The surface covered by this nanobody was largely helical, with aromatic and aliphatic side chains bordered by polar loops. It belongs to a phage tail assembly chaperone from Nitrosomonas, and the sequence used may be a single domain of that protein.

Target: MFKIEQQKTVIWPVPVSIPRDGGRITRSTFDAEFELLPQNEFTAIYQQDGGNDEDLLRRVLVGWQGVADPDGDPFDYSEERRELLIGIPYVRTALVSAYLDCSFGKAAARKN

Starting nanobody: QVQLVESGGGLVQAGGSLRLSCAVSGRTFSNYTMGWFRQAPGKEREFVAGIHWKVGLTYVADSAKGRFTISRDNAKNSVYLQMDSLKPEDTALYYCAALTSPSLNPKPSEGEYDYWGQGTQVTVSS

A model of the two together, with the target as the first chain:
């Protein structure tokens, strides 16, 4: 039975591809707490003047676990720290990709 | 790798309609942004319309808003540009383009598109 969920958020893994010297990539994963938007709200973010991926993430990224600063200390979620993470291109790319997988499904083969 | 083949161009009277198709072959499309561009003789290539394949977000240039509609067909691996109420100013070579990125930012710059078709000519007579 499909049940409409009343939960506003979902905890979802975010695999990050971290660039390293010599074109090498290392992978690390943290968990994001995402608010899943209805289609009309999602579309509205990008259709407003100047709407972009950062605006999406400001709306839907409402928590995380498993993020550490360079010293290895926990980098706990805050809106200020969210701005720092989404300002890093490879982190922003990972977050957008993870949100799309979470909200629209991996290998989105849905007919429209 | 990825190949784009446009079709559907031709000669049409002002006020008429045409449907352009862009057949996409090669890799599976999960995070492609598809775009239509056009270039009239002596003018710079300009954006016409775009669609993000996975989520179906669309963008249409102001010059075409209300007249052109972009859509996709996953089963046929194709993107369409429905052009209605055509004007002589719409005469141009129309290109399909593709960009691989998870980003949904609107109107990626022309230089960001990785793959381009050869173009299909649209000519609108008075």
């Amino acid at each position: 039975m499909f049940k409409i969920e009343q939960q506003k958020t979902v905890i979802w893994p975010v695999p990050v591809s971290i660039p390293r010297d010599g074109g090498r990539i290392t992978r690390s994963t943290f968990d994001a707490e995402f608010e899943l938007l209805p289609q009309n709200e999602f579309t509205a973010i990008y259709q407003q003047d100047g709407g972009n991926d950062e605006d999406l993430l400001r709306r839907v990224l409402v928590g995380w676990q498993g993020v550490a600063d360079p010293d290895g200390d926990p980098f706990d979620y805050s809106e200020e720290r969210r701005e720092l993470l989404i300002g890093i291109p490879y982190v922003r790319t990972a977050l957008v990709s993870a949100y799309l997988d979470c909200s629209f499904g991996k290998a989105a083969a849905r007919k429209n | 790798q990825v190949q784009l083949v446009e079709s559907g161009g031709g000669l049409v009277q002002a006020g008429g309609s045409l449907r352009l198709s862009c057949a996409v072959s090669g890799r599976t499309f999960s995070n492609y942004t598809m775009g239509w561009f056009r270039q009239a003789p002596g003018k710079e290539r300009e954006f016409v319309a775009g669609i993000h394949w996975k989520v179906g977000l669309t963008y249409v240039a102001d010059s075409a808003k209300g007249r052109f509609t972009i859509s996709r067909d996953n089963a046929k691996n194709s993107v369409y540009l429905q052009m209605d109420s055509l004007k002589p100013e719409d005469t141009a070579l129309y290109y399909c383009a593709a960009l691989t990125s998870p980003s949904l930012n609107p109107k990626p710059s022309e230089g960001e598109y990785d793959y381009w078709g050869q173009g299909t000519q649209v000519t609108v007579s008075s």

The structures and binding outcomes described here all came from computation, and none was measured. Residues are numbered sequentially along each chain, not by an antibody scheme. Each round tested a replacement in the nanobody against the incumbent, the best design so far.

## Round 1: L57→F

In CDR2, L57→F was predicted to be deleterious. The leucine had rested against the target's F42, T43 and Y46, whereas the phenylalanine variant could not be placed reliably. A rigid ring may have fitted this helical face less well than leucine did.

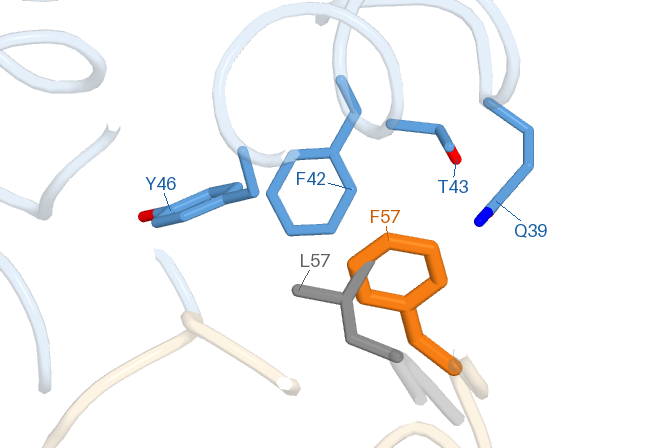
L57→F beside target F42, T43 and Y46, with the old side chain gray, the new one orange and target residues blue. In every panel, a dashed line is a polar contact in that particular model; the text counts only contacts that most of the models share.

## Round 2: L104→I

The CDR3 replacement L104→I was computed to be unfavorable. Leucine had lain against target F42, Y46 and L100, with its backbone hydrogen-bonded to target D53. The isoleucine variant's pose was uncertain. Since these side chains are isomers, shape was a likelier cause than hydrophobicity.

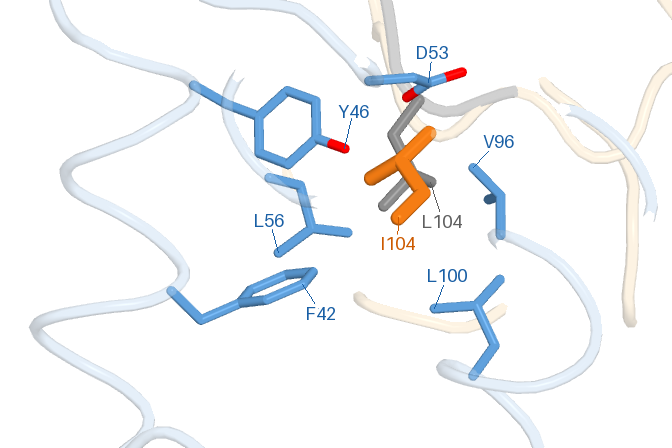
L104→I among target F42, Y46, D53 and L100.

## Round 3: N31→T

N31→T, in CDR1, brought a large predicted gain and became the incumbent. Neither side chain touched the target consistently, but the pose shifted. Binder Y32 now met target L100, binder Y59 met target Q47, and binder K54 hydrogen-bonded to the backbone of target A109.

In exchange, K54 lost its contact with target L100 and its salt bridge to target D101, while binder V55 left target F42. The benefit was presumably indirect, perhaps arising from a change in loop conformation.

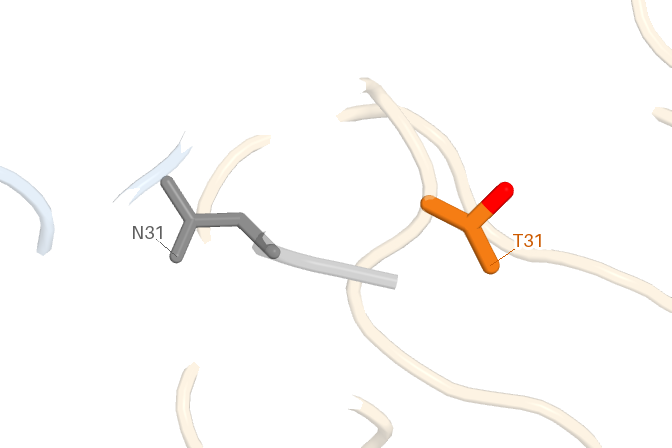
N31→T, with the old binder laid onto the new pose and no target residue close enough to draw.

## Round 4: F29→I

F29→I, also in CDR1, was predicted to be neutral. Phenylalanine had touched N112 at the target's C-terminus, and isoleucine touched target R110 instead. Either hydrophobic residue seemed acceptable beside this polar tail, and the incumbent kept F29.

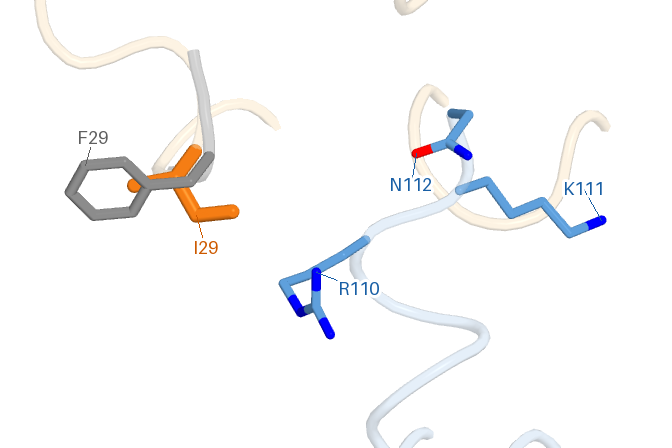
F29→I near target R110, K111 and N112.

## Round 5: S103→R

For S103→R in CDR3, the predicted effect was strongly negative. Serine had hydrogen-bonded to target D53, and with arginine no dependable pose emerged. Although arginine can pair with aspartate, it was probably too long for a place where a small hydroxyl already reached.

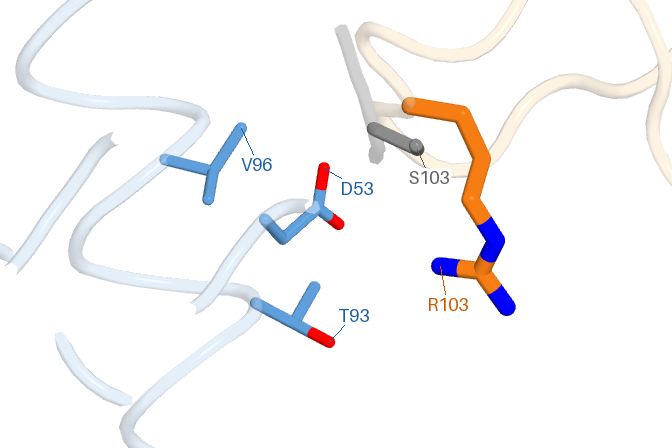
S103→R near target D53, T93 and V96.

## Round 6: Y32→L

A large predicted loss followed Y32→L in CDR1. The tyrosine had leaned on target L100, and the leucine variant's placement was unresolved. The ring may have supplied reach or loop support that a shorter aliphatic group could not.

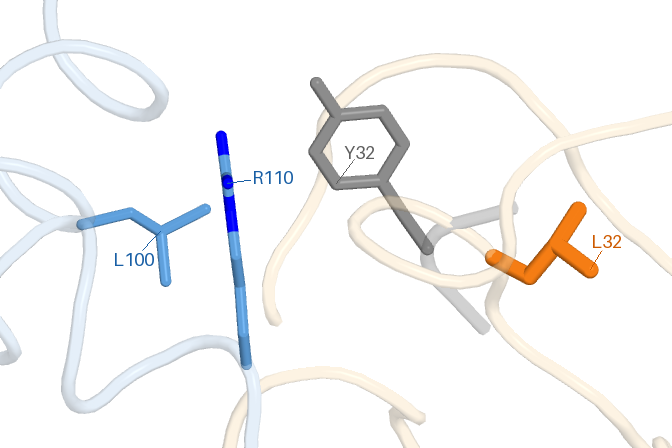
Y32→L near target L100 and R110.

## Round 7: L57→W

L57→W was computed to be unfavorable. Tryptophan retained leucine's contacts with target F42 and Y46, left T43, and reached target Q39 and F104. Elsewhere, the hydrogen bonds from binder K54 to target A109 and from the binder's T58 backbone to target Q47 disappeared. The bulky ring may have displaced CDR2, offsetting its wider reach.

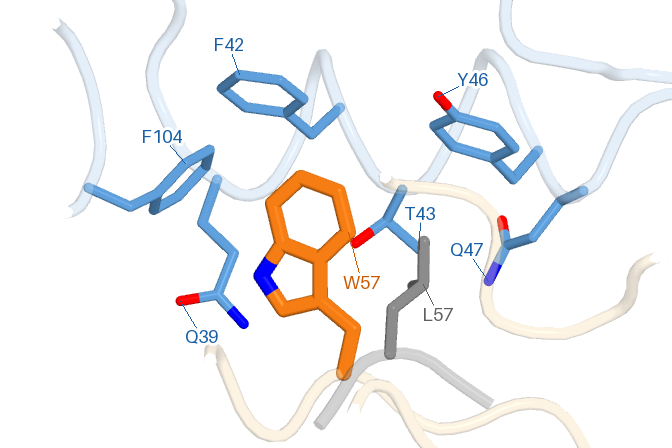
L57→W among target Q39, F42, T43, Y46 and F104.

## Round 8: P102→L

In CDR3, P102→L was predicted to be strongly deleterious. Proline had sat against target T93 and S97, while leucine left the complex without a trustworthy model. Proline is compact and restricts the backbone, and either property could have mattered here.

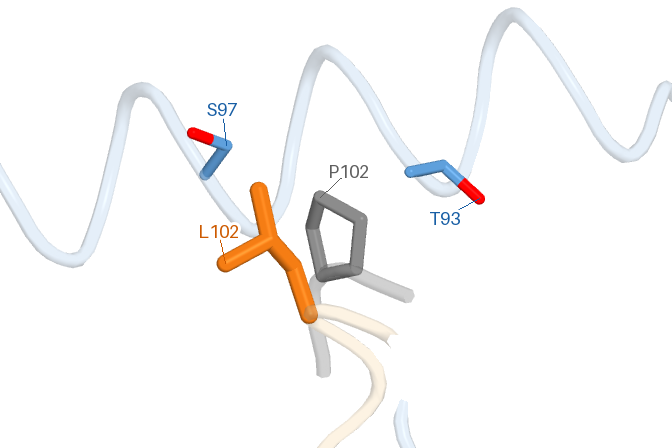
P102→L beside target T93 and S97.

## Round 9: Y59→L

The predicted effect of Y59→L, in CDR2, was negative. Tyrosine had contacted target Q47, and leucine touched both Q47 and Y46. However, binder Y32 parted from target L100, binder L57 parted from target Y46, and binder K54 lost its bond to target A109. The local addition apparently came with poorer seating overall.

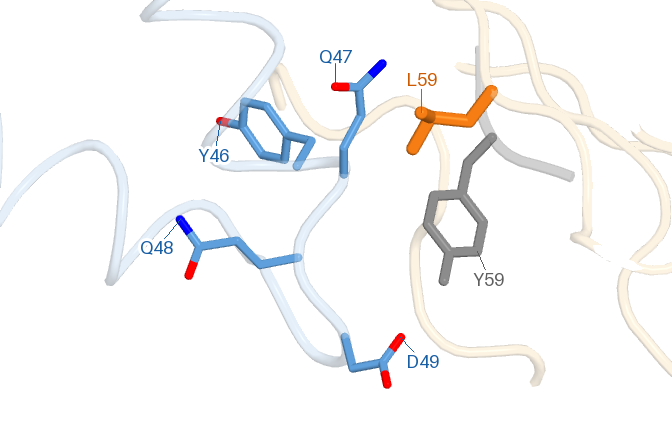
Y59→L beside target Y46, Q47 and Q48.

## Round 10: L57→I

L57→I gave a predicted loss. Isoleucine stayed on target F42 and Y46 but missed T43, which leucine had reached. With both aromatic replacements also faring worse, this position appeared to suit leucine's particular size and branching.

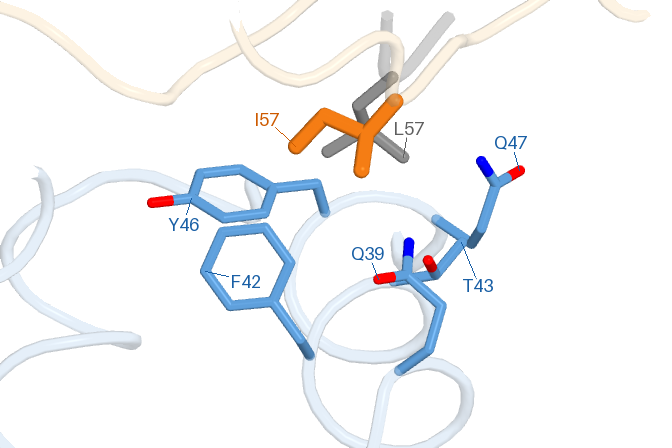
L57→I beside target F42, T43 and Y46.

## Round 11: S101→T

The CDR3 replacement S101→T was predicted to be beneficial and was carried forward. Serine had made no persistent contact, and threonine only grazed target T93. Its extra methyl group may have steadied the loop, though the contacts did not clearly explain the gain. Binder K54 also lost its bond to target A109, so that bond alone did not decide outcomes.

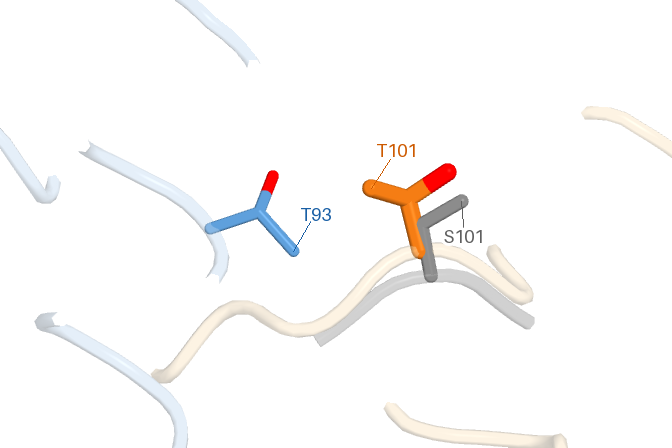
S101→T near target T93.

## Round 12: K107→Y

K107→Y, in CDR3, was computed to be strongly unfavorable. Lysine had hydrogen-bonded to the backbone of G51 in a target loop, and the tyrosine variant had no well-defined pose. A stiff phenol was probably a poor substitute for an amine on a flexible chain.

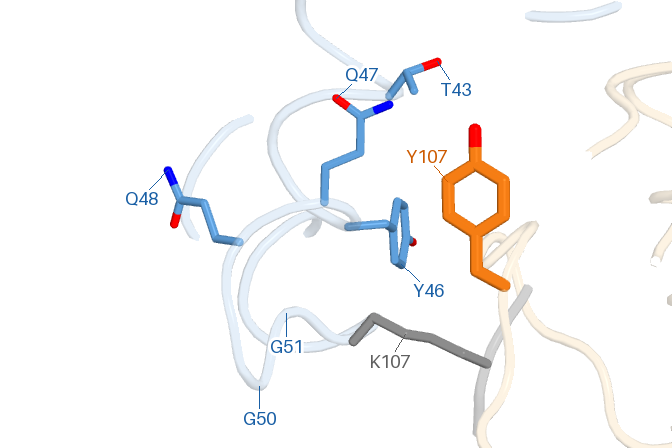
K107→Y near target Y46, Q48, G50 and G51.

## Round 13: L104→I

Tried again on the current incumbent, L104→I produced a large predicted loss. Isoleucine kept leucine's contacts with target F42, Y46, V96 and L100, preserved the backbone bond to target D53, and added target L56. These contacts did not explain the loss. Branching next to the backbone may have strained the loop.

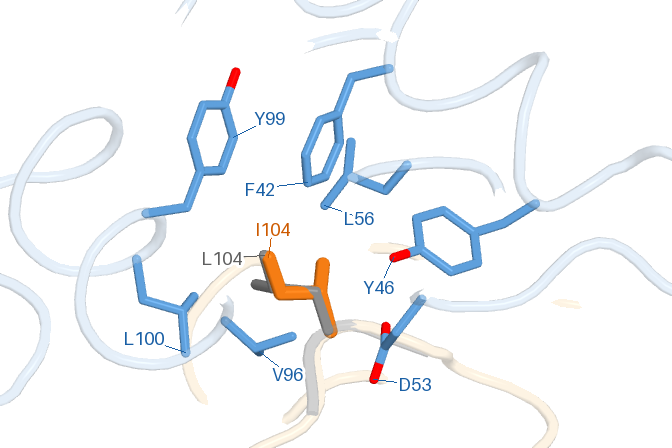
L104→I among target F42, Y46, L56, V96 and L100.

## Round 14: H52→S

H52→S, in CDR2, was computed to be favorable, making it the new incumbent. Neither residue engaged the target steadily. Nearby, binder K54 regained its contact with target L100 and its bond to the backbone of target A109, and also settled against A109. Removing the imidazole may have given the loop room to lie closer.

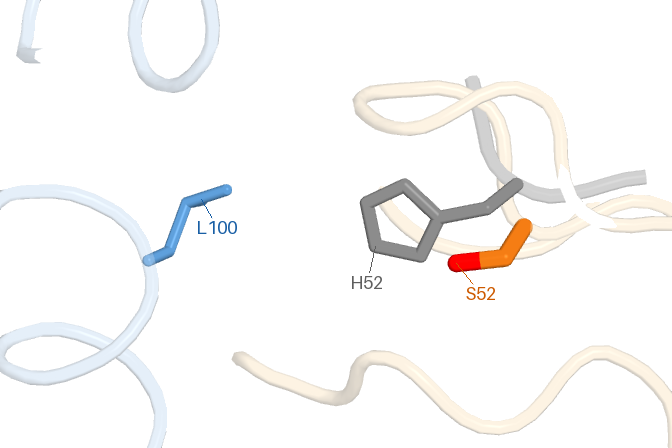
H52→S near target L100.

## Round 15: K107→L

The predicted effect of K107→L was strongly negative. Leucine's side chain could not reproduce lysine's hydrogen bond to the backbone of target G51, and the variant's docking was uncertain. Together with the tyrosine result, this suggested a need for lysine's reach or charged tip.

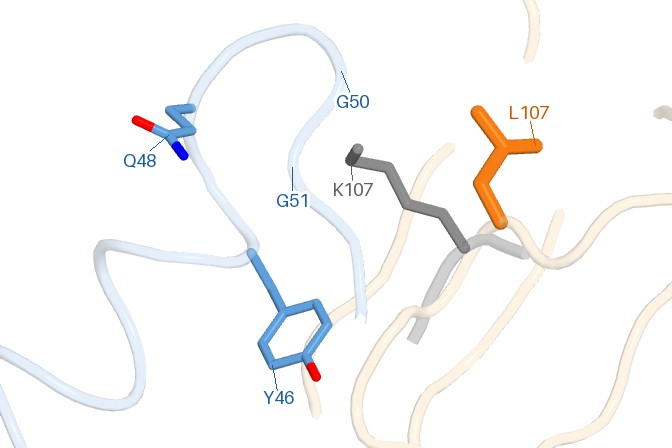
K107→L near target Y46, Q48, G50 and G51.

## Round 16: L104→Y

L104→Y was predicted to be strongly deleterious. Tyrosine kept target F42, Y46 and L100 and the backbone bond to D53, but exchanged V96 for the target's F104. Binder W53 lost its hydrogen bond and packing with target N112, and binder K54 lost its bond to target A109. As with isoleucine, departing from leucine's shape seemed costly, here perhaps because the ring nudged CDR2 away.

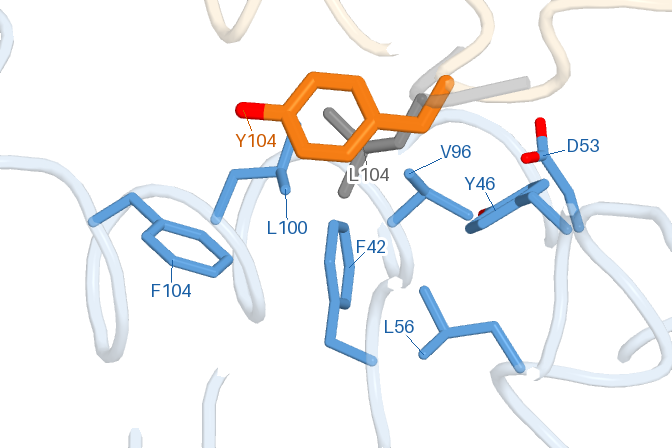
L104→Y among target F42, Y46, V96, L100 and F104.

## Round 17: N105→S

In CDR3, N105→S made no appreciable predicted difference and was not adopted. Both residues touched target Y46 and bonded through their backbone to target D53, although binder W53 lost its hydrogen bond to target N112. The main-chain role of position 105 may explain why a smaller side chain was tolerated.

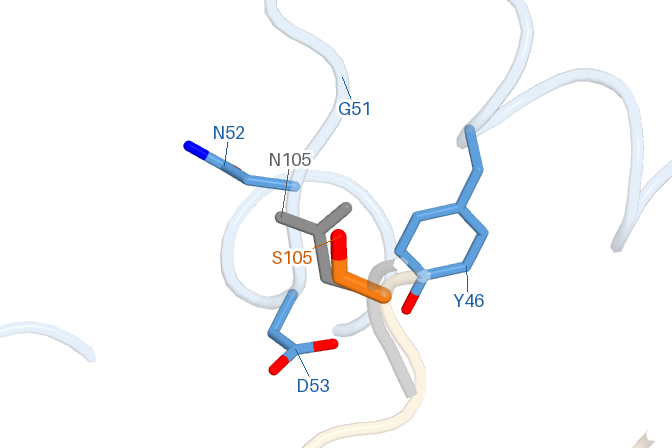
N105→S near target Y46, N52 and D53.

## The resulting design

The best design was the incumbent from round 14, combining N31→T, S101→T and H52→S. It showed a large predicted gain over the start, with a confidently modelled interface.

Final nanobody: QVQLVESGGGLVQAGGSLRLSCAVSGRTFSTYTMGWFRQAPGKEREFVAGISWKVGLTYVADSAKGRFTISRDNAKNSVYLQMDSLKPEDTALYYCAALTTPSLNPKPSEGEYDYWGQGTQVTVSS

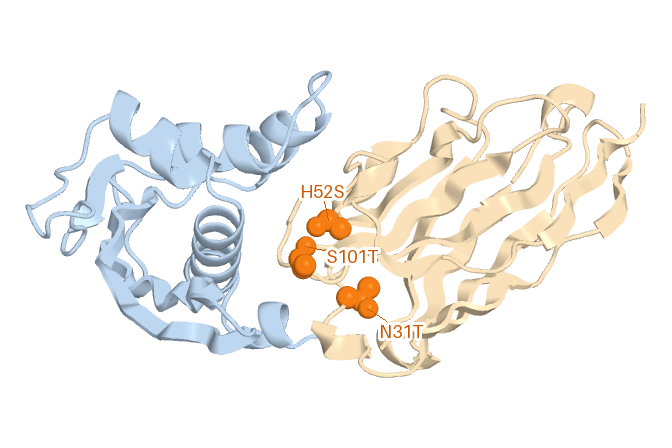
The final complex, with the target pale blue, the binder pale orange and side chains that differ from the start as orange spheres.

## What the target wants

The predictions favored precisely shaped aliphatic residues on the target's hydrophobic helical face. Binder L104 covered target F42, Y46, V96 and L100, binder L57 lay on target T43 and Y46, and the untested binder V55 met target F42 and F104. At binder positions 57 and 104, leucine was preferred to both isoleucine and the aromatics tried, even when they reached new partners.

Around that core, the models favored binder P102 against target T93 and S97, a small hydrogen-bonding residue at 103 facing target D53, and lysine at 107 for the backbone of target G51. The binder's backbone at 104 and 105 also bonded to D53, with asparagine or serine acceptable at 105. Tyrosine was preferred to leucine at binder position 59, beside target Q47, and at 32, although Y32 was not among the final contacts. Binder T28, F29, W53 and K54 held the target's C-terminal stretch, where isoleucine could stand in for F29.

All the predicted gains came from small polar residues at binder positions 31, 52 and 101, which made little or no direct contact. The predictions therefore favored adjusting the residues around the interface, while avoiding added bulk at its core or the loss of its polar anchors.